# A nanobody against a PepSY domain-containing protein

The target is a PepSY domain-containing protein from Alphaproteobacteria.

Target sequence: MKTPLIIATLIATFAPAAAFATDDCPSVPRDQWLSVAAITAKAEKLGYKVRKVEVDDGCLEAYATDKAGKRVEIYFHPGTGNVVKVKADD

Starting nanobody, numbered sequentially along the chain: QVQLVESGGGLVQAGGSLRLSCAASGITFRLVILAWYRQDPGKQRALVARIELFGSTEYDDSVKGRFTISRDNAKNTVHLQMNSLKPEDTAVYYCNAFDLSNERDYWGQGTQVTVSS

A model of the two together, with the target as the first chain:
Amino acid sequence: MKTPLIIATLIATFAPAAAFATDDCPSVPRDQWLSVAAITAKAEKLGYKVRKVEVDDGCLEAYATDKAGKRVEIYFHPGTGNVVKVKADD
Amino acid sequence: QVQLVESGGGLVQAGGSLRLSCAASGITFRLVILAWYRQDPGKQRALVARIELFGSTEYDDSVKGRFTISRDNAKNTVHLQMNSLKPEDTAVYYCNAFDLSNERDYWGQGTQVTVSS
């Protein structure tokens, strides 16, 4: 008579890397999206003058100019409002 | 961990040149606005030069025509070419990176520039 040793297996949960946040916007349900006004305000706080905000491939895309007047396209994650990509608007 | 490491400071005679370099690691360099600031004793840091993501630049009036900021996205570096140096340019110079993806500023430890007459 003896009880065998019970080895408790610790199940390590891992958080997936947010690798997709560096390339593209994820599929975010539209009811979780930030407003155009919120994205405009955020871009302006960052020092850009916004002309227009559009939906593009699951991102909120701001057409804007930097302080020197160079045209850029700023891609925002629609759920968090984080900048994920910036392109020169040639 | 984000690190900004300045180099290229030192002692130089008036009229001389220095090239400051800043190597960045642990950031998404393509999404950072880069700058050089200076600090005089007892004063707040002041902007010297800034460079945007696609090369647009801004300079303090006192350095226009003498200083040039540049970035090398392949090497994750920003530089300040300092020509026609004056004793008034003596300060600690700081590399700054503003990361658009998280709205955080990152700072180097500073490099001393001393211009003697």

Every structure and outcome here is predicted, and none comes from measurement.

## Contacts along the three CDR loops

The first candidate changes the binder's Phe54 to Val in CDR2, which seems not to matter for predicted binding. Phe54 lies against the target's Val72, Val86, Lys87 and Ala88, all on strands. Valine trades the Val86 contact for Lys70, so a smaller hydrophobic group appears to cover this patch adequately. The starting design remains the template, the best design so far, on which each candidate is built.

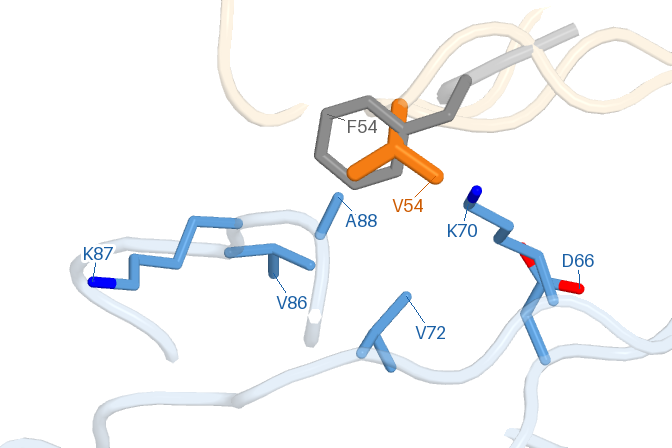
Phe54 to Val near the target's Val72, Val86, Lys87 and Ala88, with the old side chain gray, the new one orange and target residues blue. Dashes in these pictures mark polar contacts in a single prediction; only those that persist from model to model count as bonds in the text.

Changing Glu103 to Ala in CDR3 is expected to leave the nanobody a weaker binder. Glutamate forms a salt bridge with the target's Lys42 and rests on its helical Leu46, whereas alanine has no charge and only grazes Leu46. The hydrogen bond from binder Ser56 to target Asp66 also disappears. These losses may explain the decline, and the template stands.

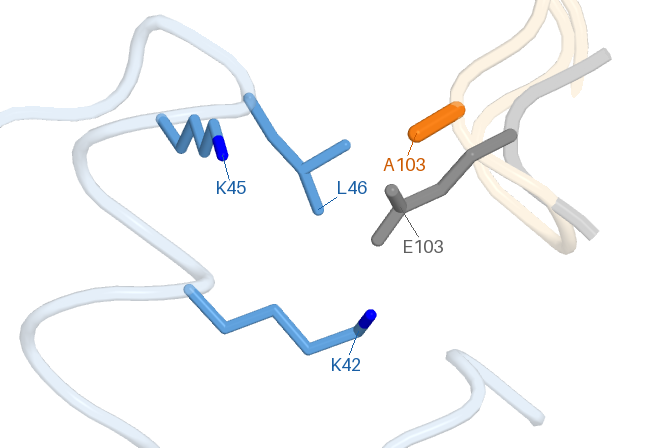
Glu103 to Ala beside the target's Lys42, Lys45 and Leu46.

With Leu31 to Val in CDR1 and Glu52 to Leu in CDR2, the candidate is predicted to perform far worse than the template. Leu31 normally meets the target's Lys85 and Val86, and Glu52 sits against its Asp66 despite their shared charge. Removing that repulsion looks sensible, yet no reliable pose emerges, and neither substitution can be singled out.

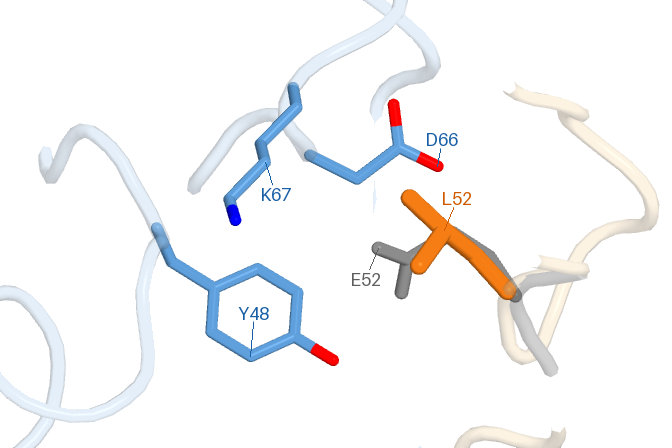
Glu52 to Leu, overlaid on the earlier pose near the target's Tyr48, Asp66 and Lys67.

For Phe98 to Thr with Glu103 to Arg, both in CDR3, computed binding is far lower. The pose becomes uncertain. Both original residues touch the target's Leu46; threonine offers less surface to cover it, and arginine would bring positive charge toward the target's Lys42. Either could be responsible.

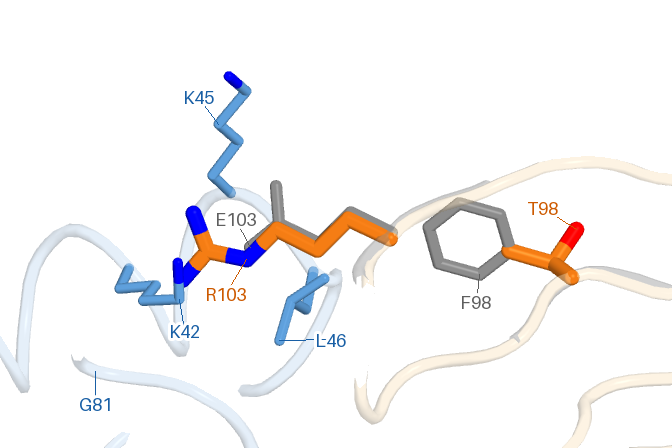
Phe98 to Thr and Glu103 to Arg, overlaid on the earlier pose near the target's Lys42, Lys45 and Leu46.

Combining Phe54 to Val with Glu103 to Ala seems to help predicted binding, and this candidate becomes the template. Val54 now keeps all of phenylalanine's partners, while Ala103 again gives up the salt bridge. Binder Arg30 gains a hydrogen bond to the backbone of target Val84, Ser56 reaches target Lys70 and Leu100 reaches target Tyr48, although Leu31 leaves target Lys85 and Val86. Neither substitution helps alone, so the pair may let the loops settle differently.

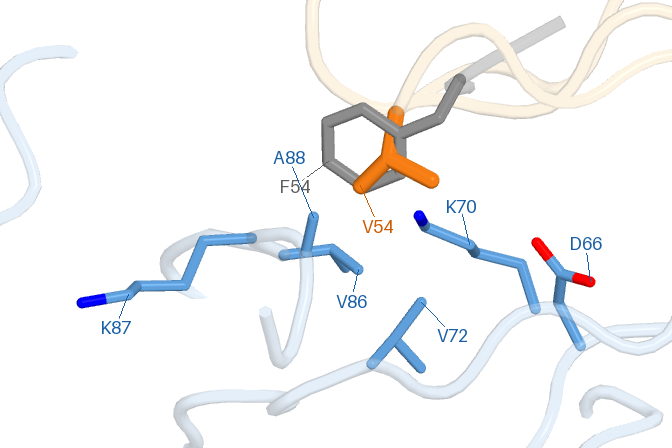
Phe54 to Val among the target's Lys70, Val72, Val86, Lys87 and Ala88.

## CDR2 and the residues around it

Changing Thr57 to Val in CDR2 is expected to make a stronger binder, and it is carried forward. A methyl replaces a hydroxyl with little change in shape, and both residues merely brush the target's Ala68. Binder Leu31 gains contact with target Val83, so the benefit may be indirect.

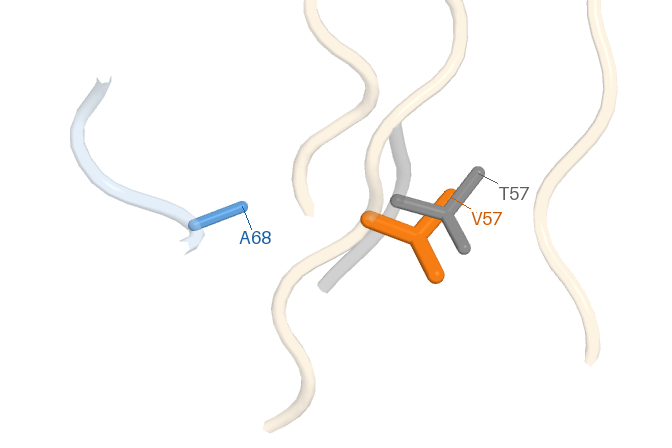
Thr57 to Val beside the target's Ala68.

The Glu52 to Ser candidate is predicted to perform far worse than the template. With this substitution alone, the nanobody has no dependable pose. Glutamate's packing against the target's Asp66, or its role in shaping CDR2, may outweigh the cost of placing like charges together.

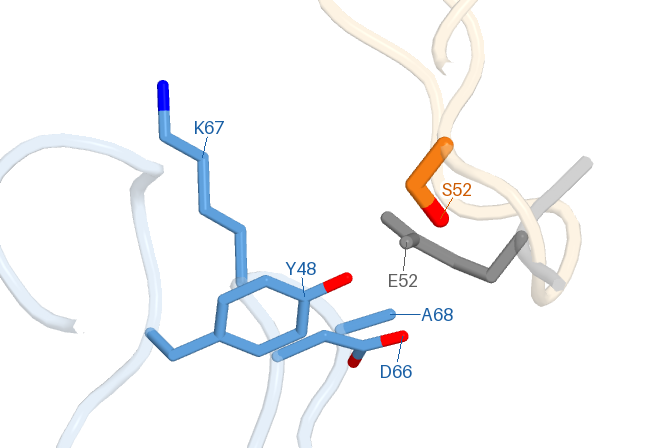
Glu52 to Ser near the target's Asp66, Lys67 and Ala68.

For Val32 to Ala in CDR1, computed binding is far lower. Neither residue makes a lasting contact with the target, so the contacts offer no explanation. Valine may support the loop from within, where alanine would leave a gap.

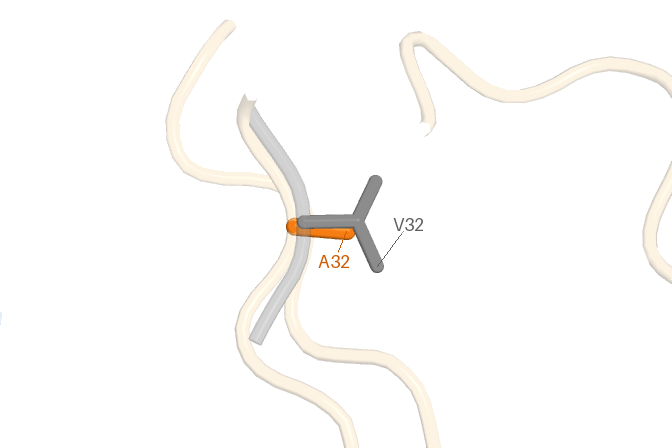
Val32 to Ala, with no target residue close enough to draw.

Leu53 to Val in CDR2, together with Asp99 to Leu in CDR3, seems to help predicted binding, and both enter the template. Valine keeps leucine's contact with the target's Val86, while position 99 stays clear of the target in either form. Binder Leu31 regains target Lys85, and Leu100 regains target Val83. The nanobody may be seated more snugly, but the credit belongs to the pair.

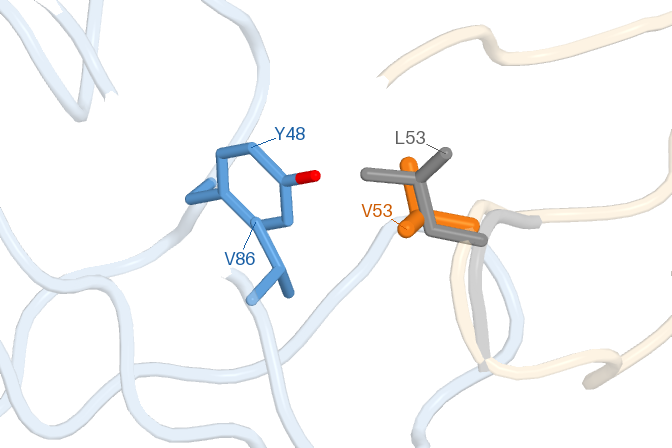
Leu53 to Val near the target's Tyr48 and Val86.

## CDR3 and the polar side of CDR2

Changing Arg104 to Lys in CDR3 is expected to give an equally good binder. The positive charge is preserved and neither side chain consistently touches the target, which fits the neutral result. The template keeps arginine.

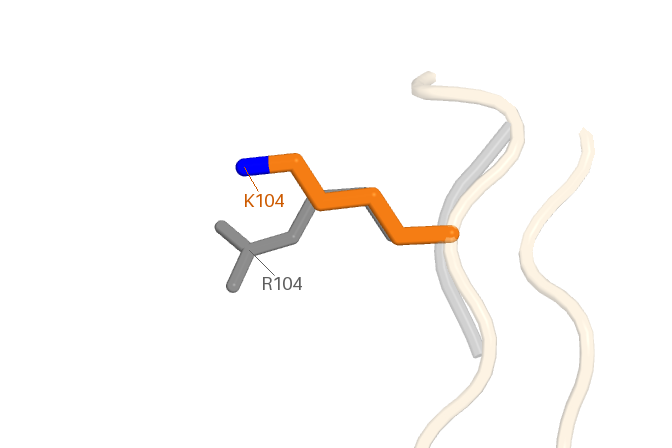
Arg104 to Lys, with no target residue close enough to draw.

With Ser56 to His in CDR2 and Phe98 to Trp in CDR3, the candidate is predicted to perform far worse than the template. Ser56 hydrogen-bonds to the target's Asp66 and touches Lys70, but histidine only skims Val83. Tryptophan leaves the target's Leu46 for Ala41, Lys42 and Lys45, and binder Val54 loses target Val72. The added bulk at one or both positions appears to displace the nanobody.

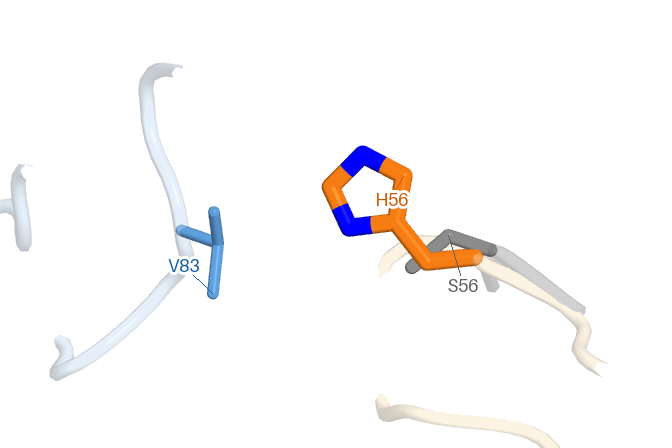
Ser56 to His near the target's Val83, with the old binder overlaid on the new pose.

For Arg50 to Ser with Ser56 to Thr, both in CDR2, computed binding is far lower. No convincing pose is found, even though serine removes a positive charge from beside the target's Lys67. Threonine keeps a hydroxyl, but its extra methyl might crowd the target's Asp66, or Arg50 may support the loop.

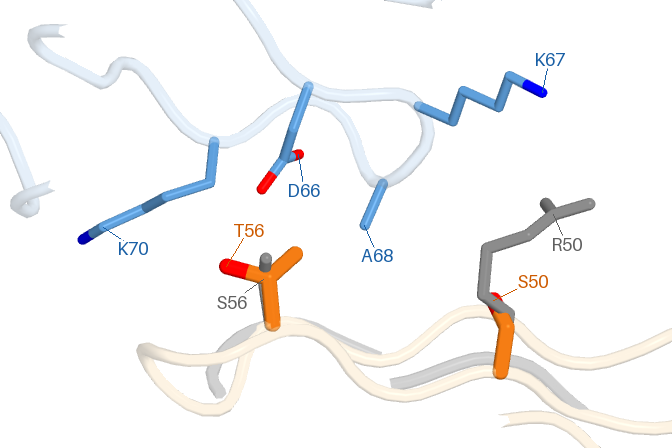
Arg50 to Ser and Ser56 to Thr, overlaid on the earlier pose near the target's Asp66, Lys67 and Lys70.

Phe98 to Tyr seems not to matter for predicted binding. The ring stays on the target's Leu46 and the residue adds a hydrogen bond to the backbone of target Lys45, while binder Glu58 loses its contact with target Ala68. Gain and loss may cancel, and Phe98 stays in the template.

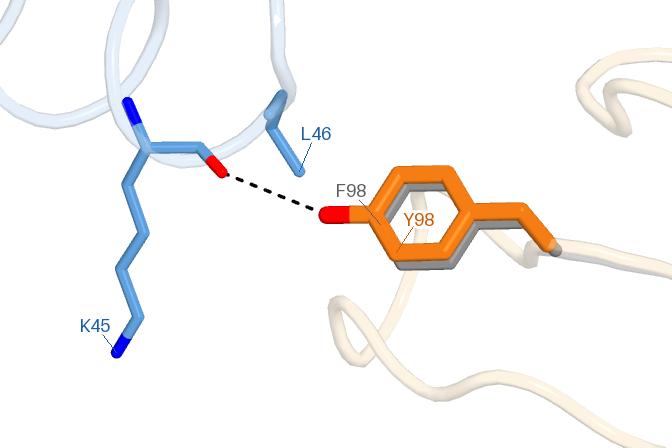
Phe98 to Tyr beside the target's Lys45 and Leu46.

Pairing Arg50 to Gln with Glu52 to Ser is expected to leave a far weaker binder. This removes the like charges facing the target's Lys67 and Asp66, yet the pose can no longer be trusted. Ser52 alone already has that effect, so little can be learned about Gln50.

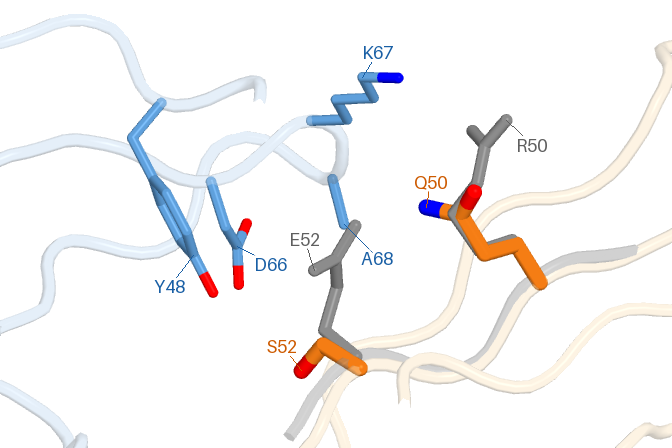
Arg50 to Gln and Glu52 to Ser, overlaid on the earlier pose near the target's Asp66 and Lys67.

## The hydrophobic contacts and their neighbours

The candidate with Glu52 to Gln and Val54 to Trp is predicted to perform far worse than the template. It has no well-defined pose. Glutamine keeps glutamate's size beside the target's Asp66 but lacks the charge, and tryptophan may be too large for the patch around the target's Val72 and Val86. The two effects cannot be separated.

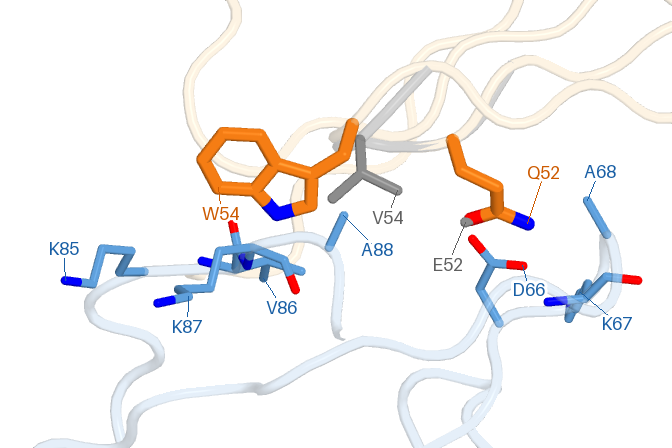
Glu52 to Gln and Val54 to Trp, overlaid on the earlier pose near the target's Asp66, Val86, Lys87 and Ala88.

For Ser56 to Gly with Leu100 to Asp in CDR3, computed binding is far lower. Again no credible pose forms. Glycine lacks a hydroxyl for the target's Asp66, and aspartate would put a charge where leucine nestles among the target's Leu46, Tyr48 and Val83. Both changes are plausibly costly.

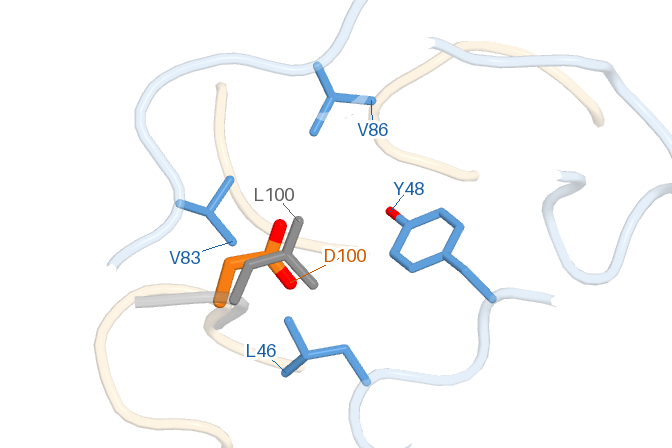
Leu100 to Asp, overlaid on the earlier pose near the target's Leu46, Tyr48 and Val83.

Returning Val53 to Leu while changing Asp105 to Asn in CDR3 seems to hurt predicted binding. Leucine still touches the target's Val86, and position 105 has no persistent partner in either form. Binder Leu31 loses target Lys85, the contact it recovered when Val53 arrived. This hints that valine fits better, though Asn105 may contribute to the decline.

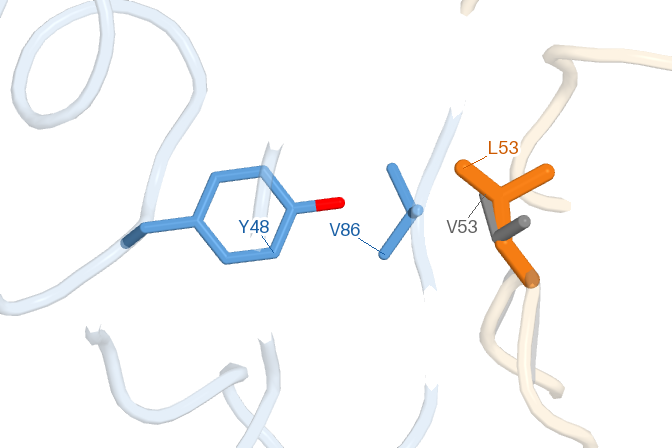
Val53 to Leu near the target's Tyr48 and Val86.

Changing Glu52 to Ser and Ala103 back to Glu is expected to leave a far weaker binder. Glu103 recovers the salt bridge to the target's Lys42 and the contact with Leu46, but Ser52 hardly reaches Asp66. Binder Leu31 picks up target Val84, while Val54, Ser56 and Glu58 lose target Val86, Lys70 and Ala68, respectively. The salt bridge apparently cannot make up for a loosened CDR2.

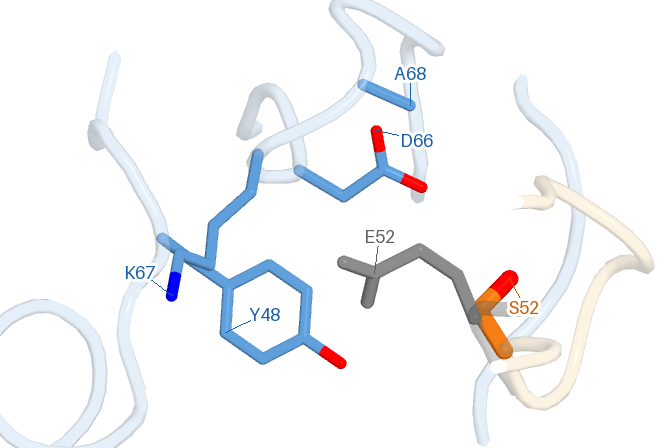
Glu52 to Ser near the target's Asp66, Lys67 and Ala68.

## The assembled interface

The best design overall carries Leu53 to Val, Phe54 to Val, Thr57 to Val, Asp99 to Leu and Glu103 to Ala. It is predicted to bind far better than the starting nanobody, with a confidently modelled interface.

Final sequence: QVQLVESGGGLVQAGGSLRLSCAASGITFRLVILAWYRQDPGKQRALVARIEVVGSVEYDDSVKGRFTISRDNAKNTVHLQMNSLKPEDTAVYYCNAFLLSNARDYWGQGTQVTVSS

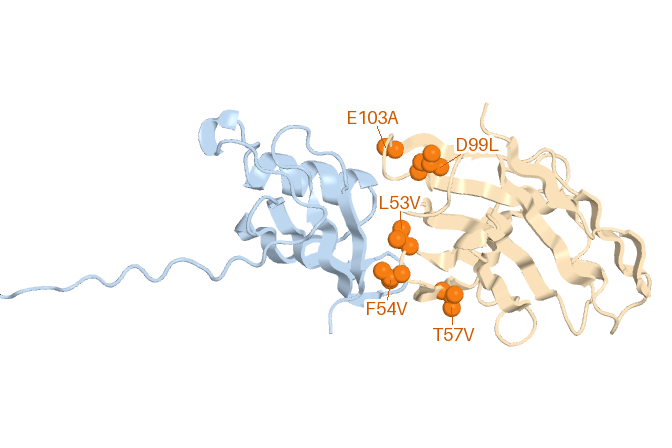
The final complex, with the target pale blue, the binder pale orange and side chains that differ from the start as orange spheres.

The predictions favor hydrophobic cover on two parts of this target. On the strands, binder Val53 meets Val86, Val54 meets Val72, Val86, Lys87 and Ala88, and Leu31 meets Val83 and Lys85, with Arg30 hydrogen-bonded to the Val84 backbone. At the target's helix, Leu46 takes Phe or Tyr at binder position 98, while Leu100 spans Leu46, Tyr48 and Val83.

Around the target's Asp66, they favor a small hydrogen-bonding Ser56 and the retention of Glu52 and Arg50. Every candidate replacing one of these fares far worse, although only Glu52 is changed alone. Val57 and Val32 are also preferred despite little or no target contact, and Ala103 is favored only in company with Val54.

The predictions argue against shrinking Val32 or removing Glu52 simply because it faces a like charge. On less certain evidence from paired substitutions, they also discourage tryptophan at 54 or 98, threonine at 98, a negative charge at 100 and a positive one at 103.